Nanobody mutations at the interface with a motility quorum-sensing regulator

The target was the motility quorum-sensing regulator from Thermodesulfovibrio.

Target sequence: MATRKKPAPKKKPHYDLCKFKNLFSNPGKRCITNTAFKGAGELGYMDEDEITDVIEKLSNKNFYKSMPSDRFPELWQDVYIFKDDENDIEIYIKIQIFENKAILVQFKEYKKEEI

Starting nanobody, numbered sequentially along the chain: QVQLVESGGGLVQAGGSLRLSCAASGSISNFDMMGWYRQAPGKQRELVAAIMAGGIIMYADSVKGRFTLSRDNAKNTVYLQMNSLKPEDTAVYYCNVYDDGDYWGQGTQVTVSS

The two are predicted to dock like this:
Amino acid sequence: MATRKKPAPKKKPHYDLCKFKNLFSNPGKRCITNTAFKGAGELGYMDEDEITDVIEKLSNKNFYKSMPSDRFPELWQDVYIFKDDENDIEIYIKIQIFENKAILVQFKEYKKEEI
Amino acid sequence: QVQLVESGGGLVQAGGSLRLSCAASGSISNFDMMGWYRQAPGKQRELVAAIMAGGIIMYADSVKGRFTLSRDNAKNTVYLQMNSLKPEDTAVYYCNVYDDGDYWGQGTQVTVSS
């Protein structure tokens, strides 16, 4: 990655959210990274069903940004911020679709001061 | 904690082939990333090839078409098949896993002679 200019983040989704949610609802077509599982556990989401319930609540109004991966600039990742009003927290959710699988890359507390 | 055991380096003539192996101490199917970096003397460590969660495989431009990354989930091992080796490929090759942080193998020397 040393010499290639990284594309800027963009303000519209790279992936179709409805397609992501449909794939994610099927355990055989979803992948949750260990990083995402750990982040979910830290927020009290203890299994895949609880994570899936949050994913099912996402809408395009939650879209935050699409950004290229730091290590693979040709790989786009979409970020959604889910507002859990009952617990007064915001959840940073990073996703991608690859070969007809929904991939949850990150699931963590959104920290507004993050640079 | 992830432990990584590398093997397969050595000395080879230009145009030759080597196969590197990296075995992980646990399941590799849900790691964010697993693959290989390399570092030549006086240069920065650079990504060579990696497999990411969900199965996407990425290569550095300098090795595309010559190197092939593969994975055996049953053995928790990734392999780097290196064909058509050039002297410029001479480096220490490091296995890398990203799983909430980077984990590194000890490194294995690959030397390609003219």

All structures and binding outcomes were computed, and none was measured.

1. When I56->V/D99->P was introduced, the predicted complex was much weaker than that of the starting design, which remained the incumbent. Binder I56 in CDR2 had lain against target L75 and F98, and D99 in CDR3 had hydrogen-bonded to target N34. Valine shortens the hydrophobic reach and proline cannot form that side-chain bond, but the variant could not be placed reliably enough to test either explanation.

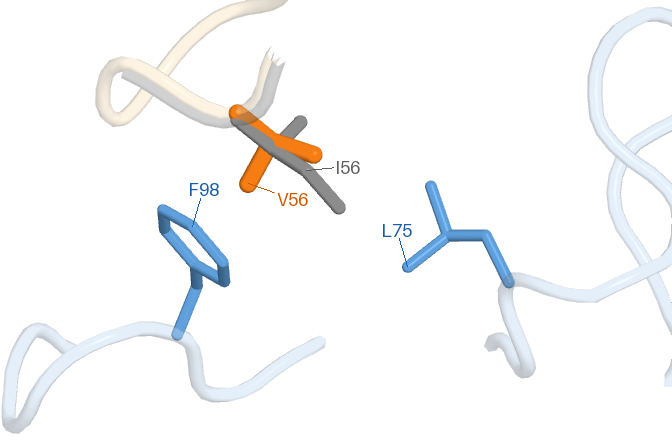
I56->V, overlaid on the earlier pose, near target L75 and F98, with the old side chain gray, the new one orange and target residues blue. These views use one predicted model apiece and draw its polar contacts as dashes; the text follows the consensus of the predictions, so the two can differ.

2. The predicted outcome for M33->W/A53->W/D99->R, against the incumbent, was a loss. In CDR1, W33 kept methionine's contact with target F72 but not with R71. W53 in CDR2 pressed against target C31, I32 and T33, while R99 found no steady partner. The pose shifted, breaking the backbone bond between binder N30 and target N34 and bringing binder D61 near the like charge of target E74. The added bulk may have displaced the nanobody.

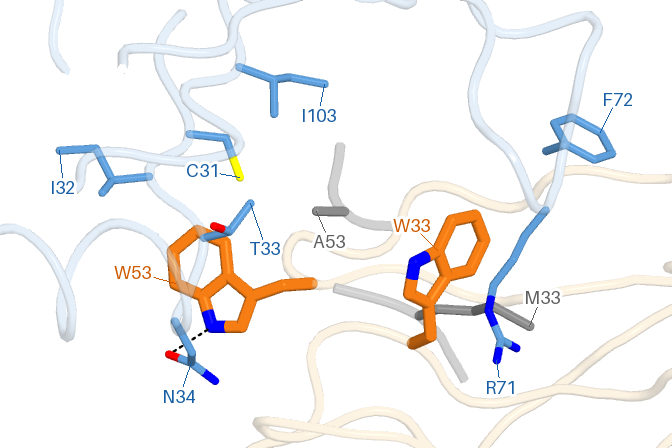
A53->W and M33->W with target C31, I32, T33, R71 and F72.

3. Predicted binding after M52->L/G54->D/D102->G was sharply reduced, and no dependable pose emerged. In CDR2, M52 had touched target F72 and L75, and G54 had skimmed the strand residues C31, F98, K101 and I103. In CDR3, D102 had formed a salt bridge with target R71. Removing that charge or crowding the strands could each have been costly.

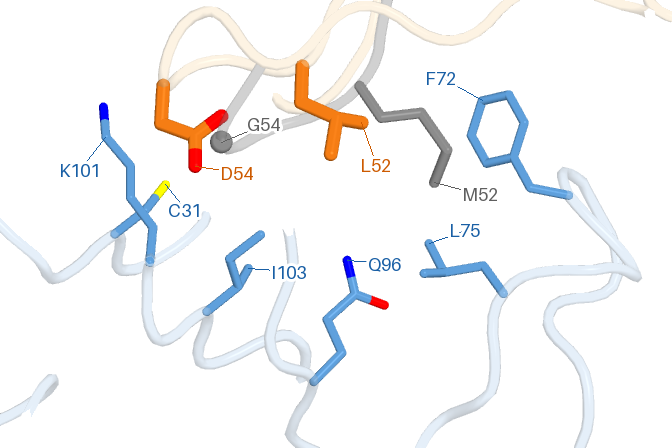
G54->D and M52->L with target C31, F72, L75, K101 and I103.

4. Should the binder carry F31->L/G54->Y/Y98->F, its affinity was expected to fall steeply. The original residues made only glancing contacts: F31 in CDR1 with target N34, G54 with the strands, and Y98 in CDR3 with target T35 and R71. The variant's placement was uncertain. A second failure involving G54 suggested little room for a side chain there, though neither design isolated it.

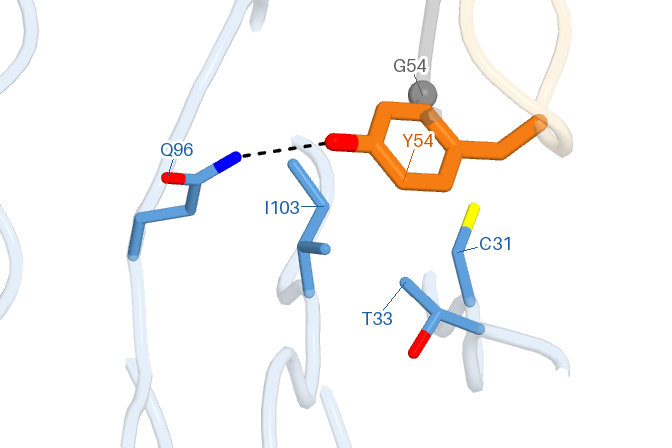
G54->Y with target C31, T33, Q96 and I103.

5. N30->G/M52->L was predicted to be favorable for binding, and this design became the incumbent. G30 in CDR1 preserved the backbone-to-backbone hydrogen bond with target N34, which requires no side chain. L52 retained target F72 but lost L75. The contacts did not explain the gain, although glycine's flexibility may have eased the backbone pairing.

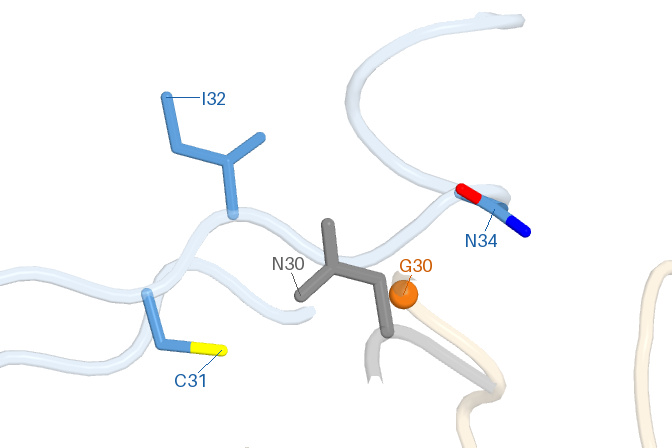
N30->G with target C31, I32 and N34.

6. The D32->G/M58->N variant was predicted to be a severely impaired binder, with no trustworthy pose. In CDR1, D32 had rested against target T33 and hydrogen-bonded to T35. In CDR2, M58 had lain along target F72 and E74. Glycine removes the hydrogen-bonding side chain, and short, polar asparagine is a poor cover for an aromatic ring, so both anchors may have suffered.

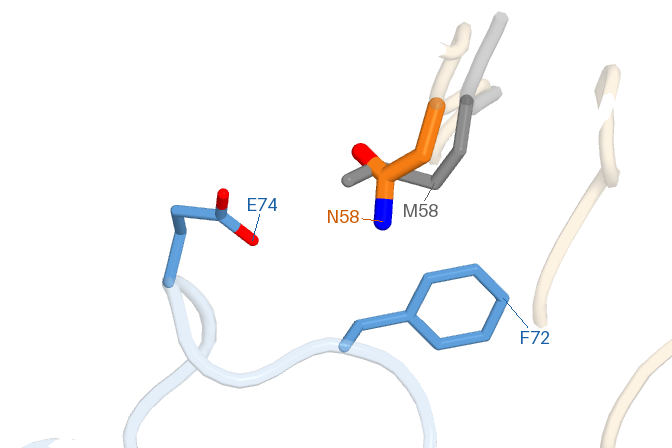
M58->N with target F72 and E74.

7. With S29->D/L52->V/Y98->V introduced, the modelled complex was weaker than the incumbent's. Position 29 in CDR1 had no steady partner before or after, V52 still met target F72, and V98 only grazed R71, as tyrosine had. Binder Y37 and N96 even gained hydrogen bonds to target R71. The contacts left the loss unexplained.

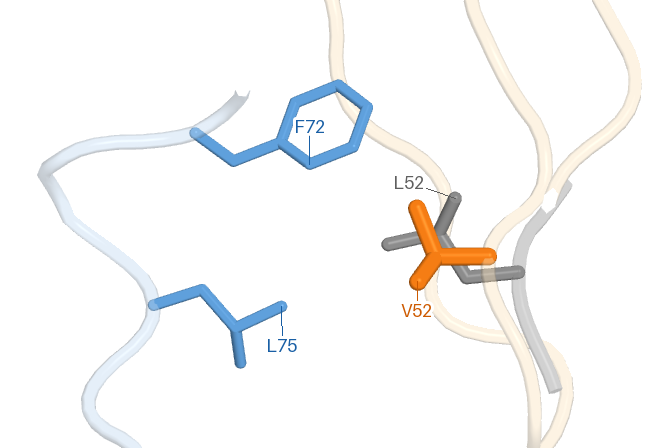
L52->V with target F72 and L75.

8. For D32->E/M58->R, the computed outcome relative to the incumbent was a loss. The longer E32 left target T33 and T35 for V105. R58 stayed against target F72 and formed a salt bridge with E74, while binder D99 picked up a hydrogen bond to T35. An attractive new charge pair was thus not enough to improve this combination.

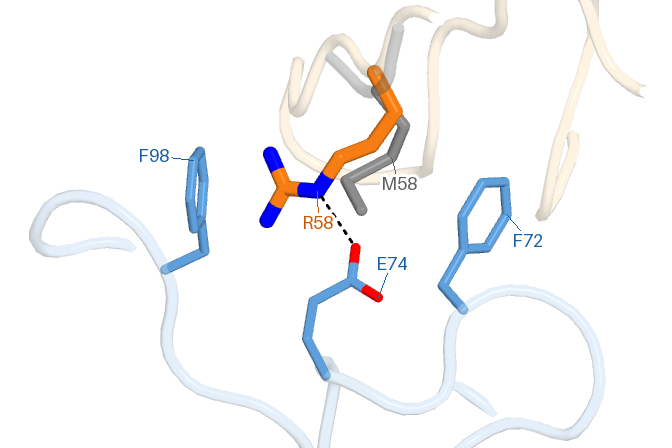
M58->R with target F72, E74 and F98.

9. Binding after S27->N/D32->E/I56->E was predicted to be reduced. N27 in CDR1 gained a backbone hydrogen bond to target N34, where serine had no steady contact, and E32 exchanged target T33 and T35 for a bond to Q77. E56 kept target F98 but gave up isoleucine's contacts with L75 and I103. It also approached target E99, where repulsion between like charges may have contributed.

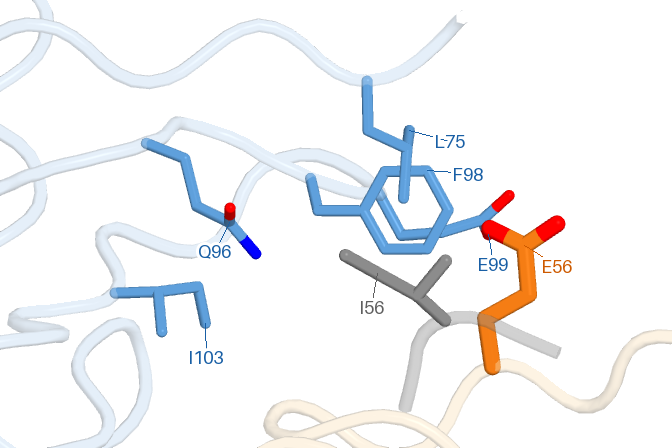
I56->E with target L75, F98, E99 and I103.

10. Should the binder carry only D32->E/I56->E, its affinity was expected to hold about steady, and the incumbent was kept. E32 again traded target T33 and T35 for V105, while E56 touched F98 without the close approach to E99. The preceding design differed only by S27->N, which therefore appeared unhelpful in that background, perhaps by altering how the two glutamates sat.

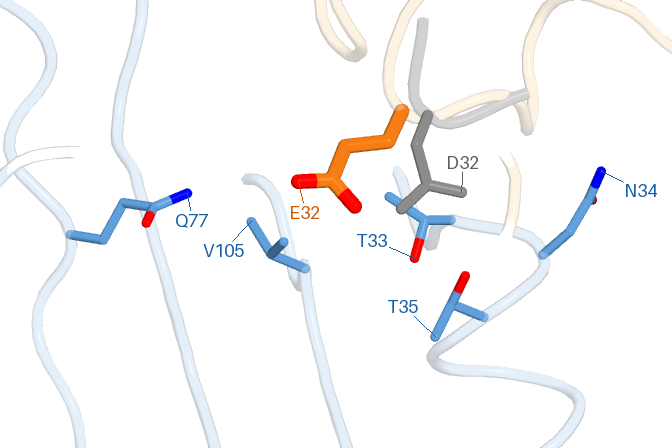
D32->E with target T33, T35, Q77 and V105.

11. I56->E/M58->R/D100->G was computed to be favorable for binding, and all three mutations entered the incumbent. E56 retained only target F98, and R58 lay against F72 without bridging to E74; both side chains have aliphatic stems that can rest on a ring. In CDR3, D100 had only brushed target T35 and K38, whereas G100 hydrogen-bonded to T35 through its backbone. Binder Y98 also replaced M33 against target R71. A closer CDR3 fit was plausible, but no mutation could be credited alone.

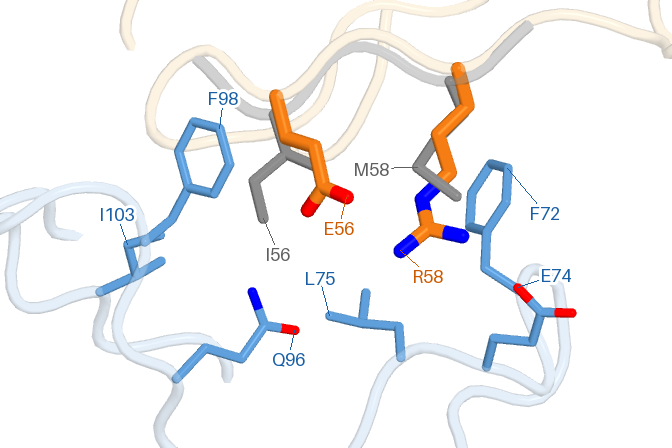
I56->E and M58->R with target F72, E74, L75, F98 and I103.

12. For N96->P/D102->Y, the predicted verdict was a greatly impaired binder that could not be docked with confidence. Both CDR3 residues had faced target R71, N96 lightly and D102 through its salt bridge. Tyrosine cannot replace that charge, and proline may have distorted the base of the loop.

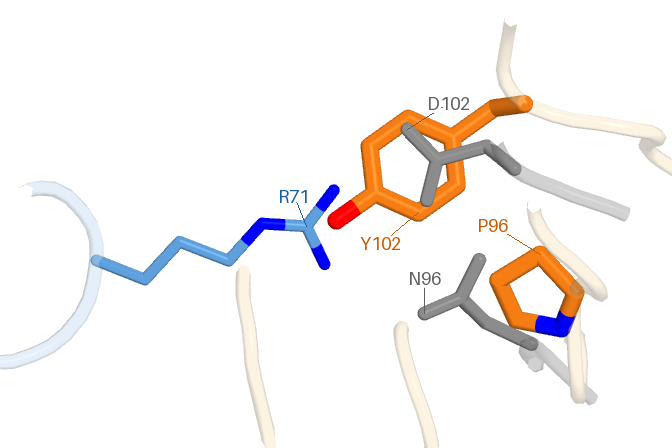
D102->Y and N96->P, overlaid on the earlier pose, with target R71.

13. When D32->S/E56->F/D99->Y was introduced, the predicted complex was far weaker and its geometry unresolved. Binder D32 and D99 had hydrogen-bonded to the neighboring helical residues T35 and N34 of the target, and E56 had touched its F98. Any aromatic pairing offered by F56 did not rescue the design, perhaps because both polar anchors on the helix were altered together.

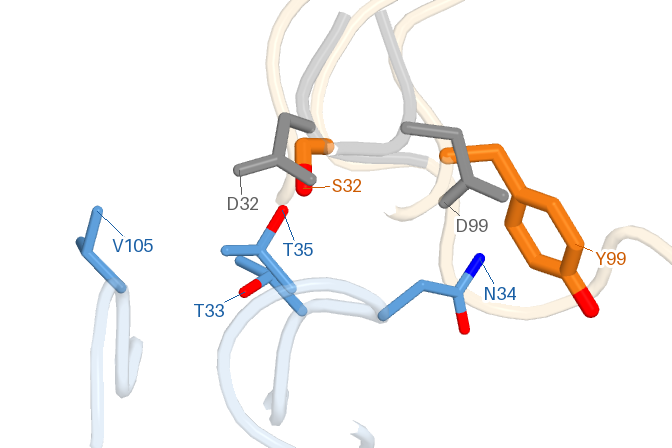
D32->S and D99->Y with target T33, N34, T35 and V105.

14. The computed outcome for F31->H/Y98->T was a large loss against the incumbent, again without a reliable pose. Binder Y98 had lain against target R71, and threonine offers far less surface to an arginine. F31 had scarcely reached target N34, so any cost there might have come from the shape of CDR1 more than from direct contact.

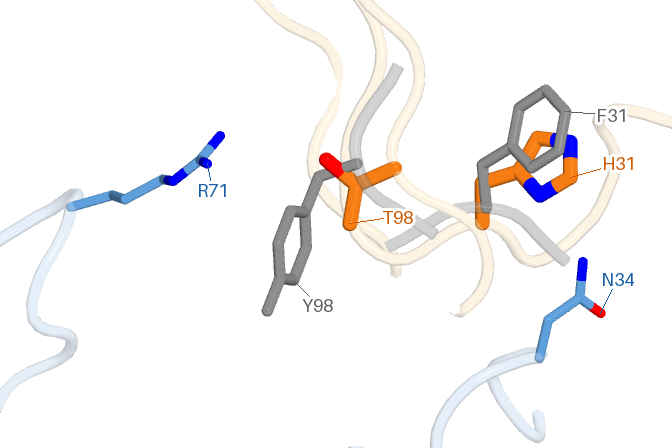
Y98->T and F31->H, overlaid on the earlier pose, with target N34 and R71.

15. Predicted binding after R58->K/Y98->F was essentially unchanged, and the incumbent stood. K58 lay against target F72 as arginine had, and F98 of the binder kept tyrosine's contact with target R71. Neither the guanidinium nor the hydroxyl seemed essential, which also made Y98->F a less likely cause of the loss in design 4.

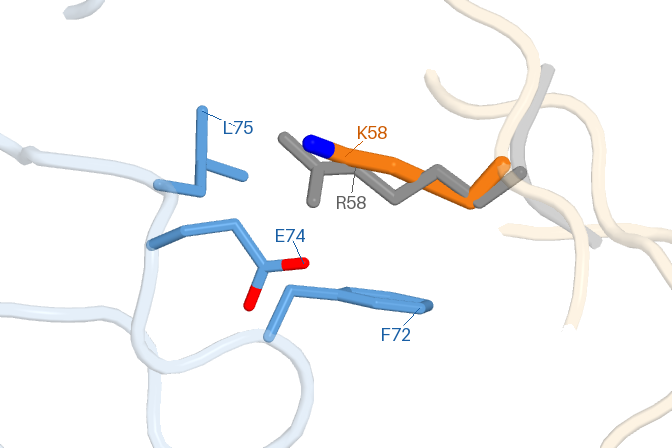
R58->K with target F72, E74 and L75.

16. Should the binder carry F31->R/D32->S, its affinity was expected to drop sharply. R31 reached target T33, formed a salt bridge with E48 and took over the backbone pairing with N34 from binder G30. S32 bonded to target N34 in place of aspartate's contacts with T33 and T35. Despite the new interactions, CDR1 appeared to have slipped into a less suitable register.

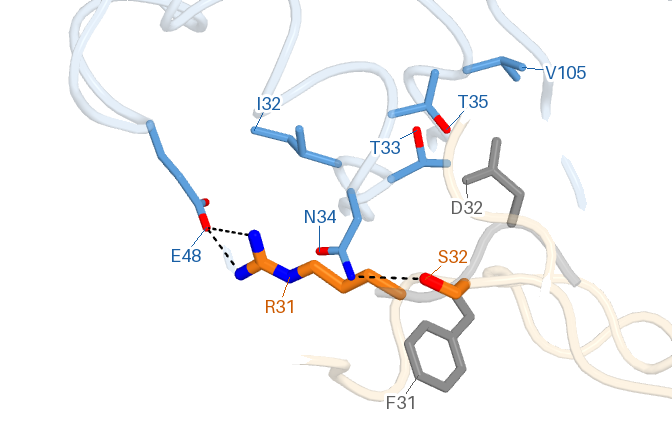
F31->R and D32->S with target T33, N34, T35 and E48.

17. G30->A/G55->Y was predicted to be strongly unfavorable for binding. A30 kept the backbone bond to target N34, and Y55 in CDR2 reached target K101, where glycine had only skirted F98. The contacts did not account for so large a loss. Either loop may have relied on a backbone conformation that glycine adopts more easily.

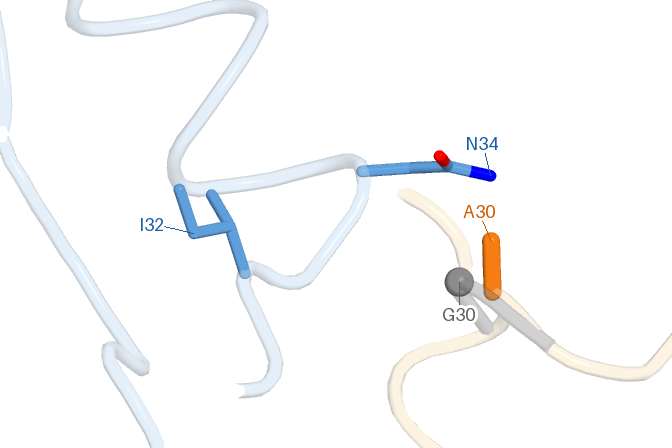
G30->A with target I32 and N34.

18. The S27->N/Y98->E variant was predicted to be an improved binder and became the incumbent. E98 converted tyrosine's surface contact with target R71 into a salt bridge, joining binder D102 at that arginine. N27 and G30 gained backbone hydrogen bonds to target N34, although binder D32 lost its contact with T33. Charge complementarity was an appealing explanation, since S27->N had not helped earlier, but the mutations were not separated here.

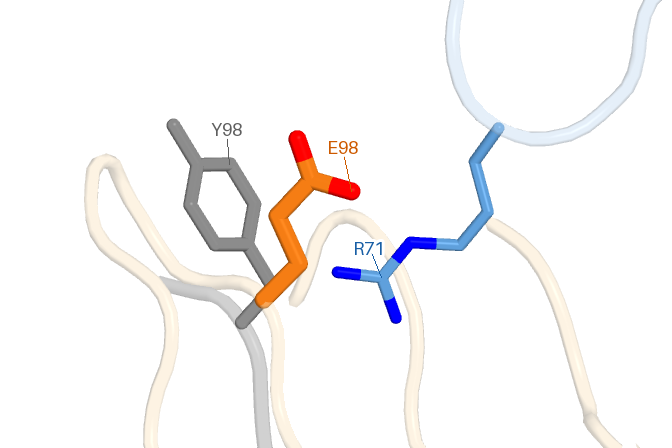
Y98->E with target R71.

19. With L52->F/D102->G introduced, the modelled complex was much weaker than the incumbent's. F52 kept target F72 and also reached L75, but G102 lost the salt bridge to R71 and had no steady partner. Every design lacking D102 had fared much worse, suggesting that its charge mattered, although the larger residue at 52 could also have contributed.

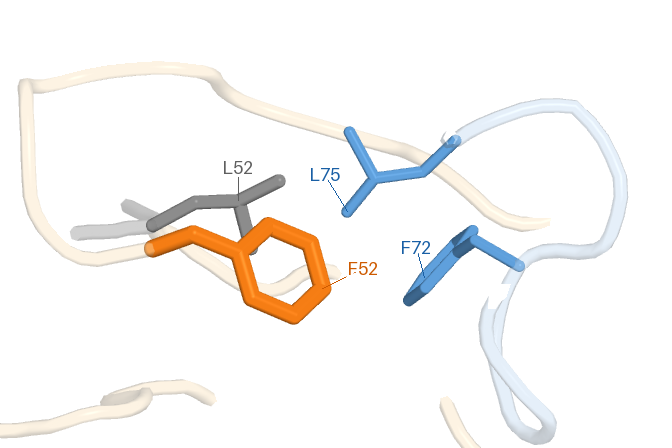
L52->F with target F72 and L75.

The best design overall was design 18, which carried S27->N/N30->G/M52->L/I56->E/M58->R/Y98->E/D100->G. It was predicted to bind far better than the starting nanobody, with a confidently modelled interface.

Final sequence: QVQLVESGGGLVQAGGSLRLSCAASGNISGFDMMGWYRQAPGKQRELVAAILAGGEIRYADSVKGRFTLSRDNAKNTVYLQMNSLKPEDTAVYYCNVEDGGDYWGQGTQVTVSS

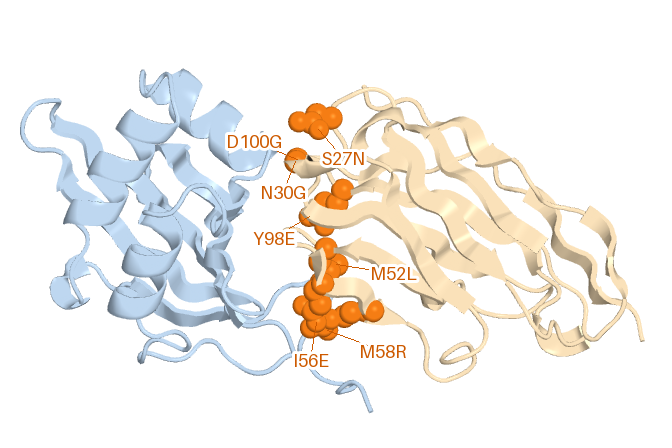
The whole final complex, with the target pale blue, the binder pale orange and side chains that differ from the start as orange spheres.

The predictions favored a binder that engaged three features of this target. At target R71, they favored acidic side chains at binder 98 and 102, supported by a hydrogen bond from N96. At the helical N34 and T35, they favored backbone hydrogen bonds from N27, G30 and G100, together with the short carboxylates of D32 and D99. At target F72, they favored aliphatic surface from M33, L52 and a long arginine or lysine at 58, while E56 rested against the nearby target F98.

The predictions disfavored designs that removed D102, replaced D99 or F31, shortened D32, put proline in CDR3, or added side chains at the glycines at 30, 54 and 55. Bulky aromatics in CDR2 also appeared only in losing designs. Because these mutations came in combinations, each warning remained an inference. Extra contacts alone did not bring better predicted binding, and the favored design combined complementary charge at target R71 with small residues that let the backbone approach the target's helix.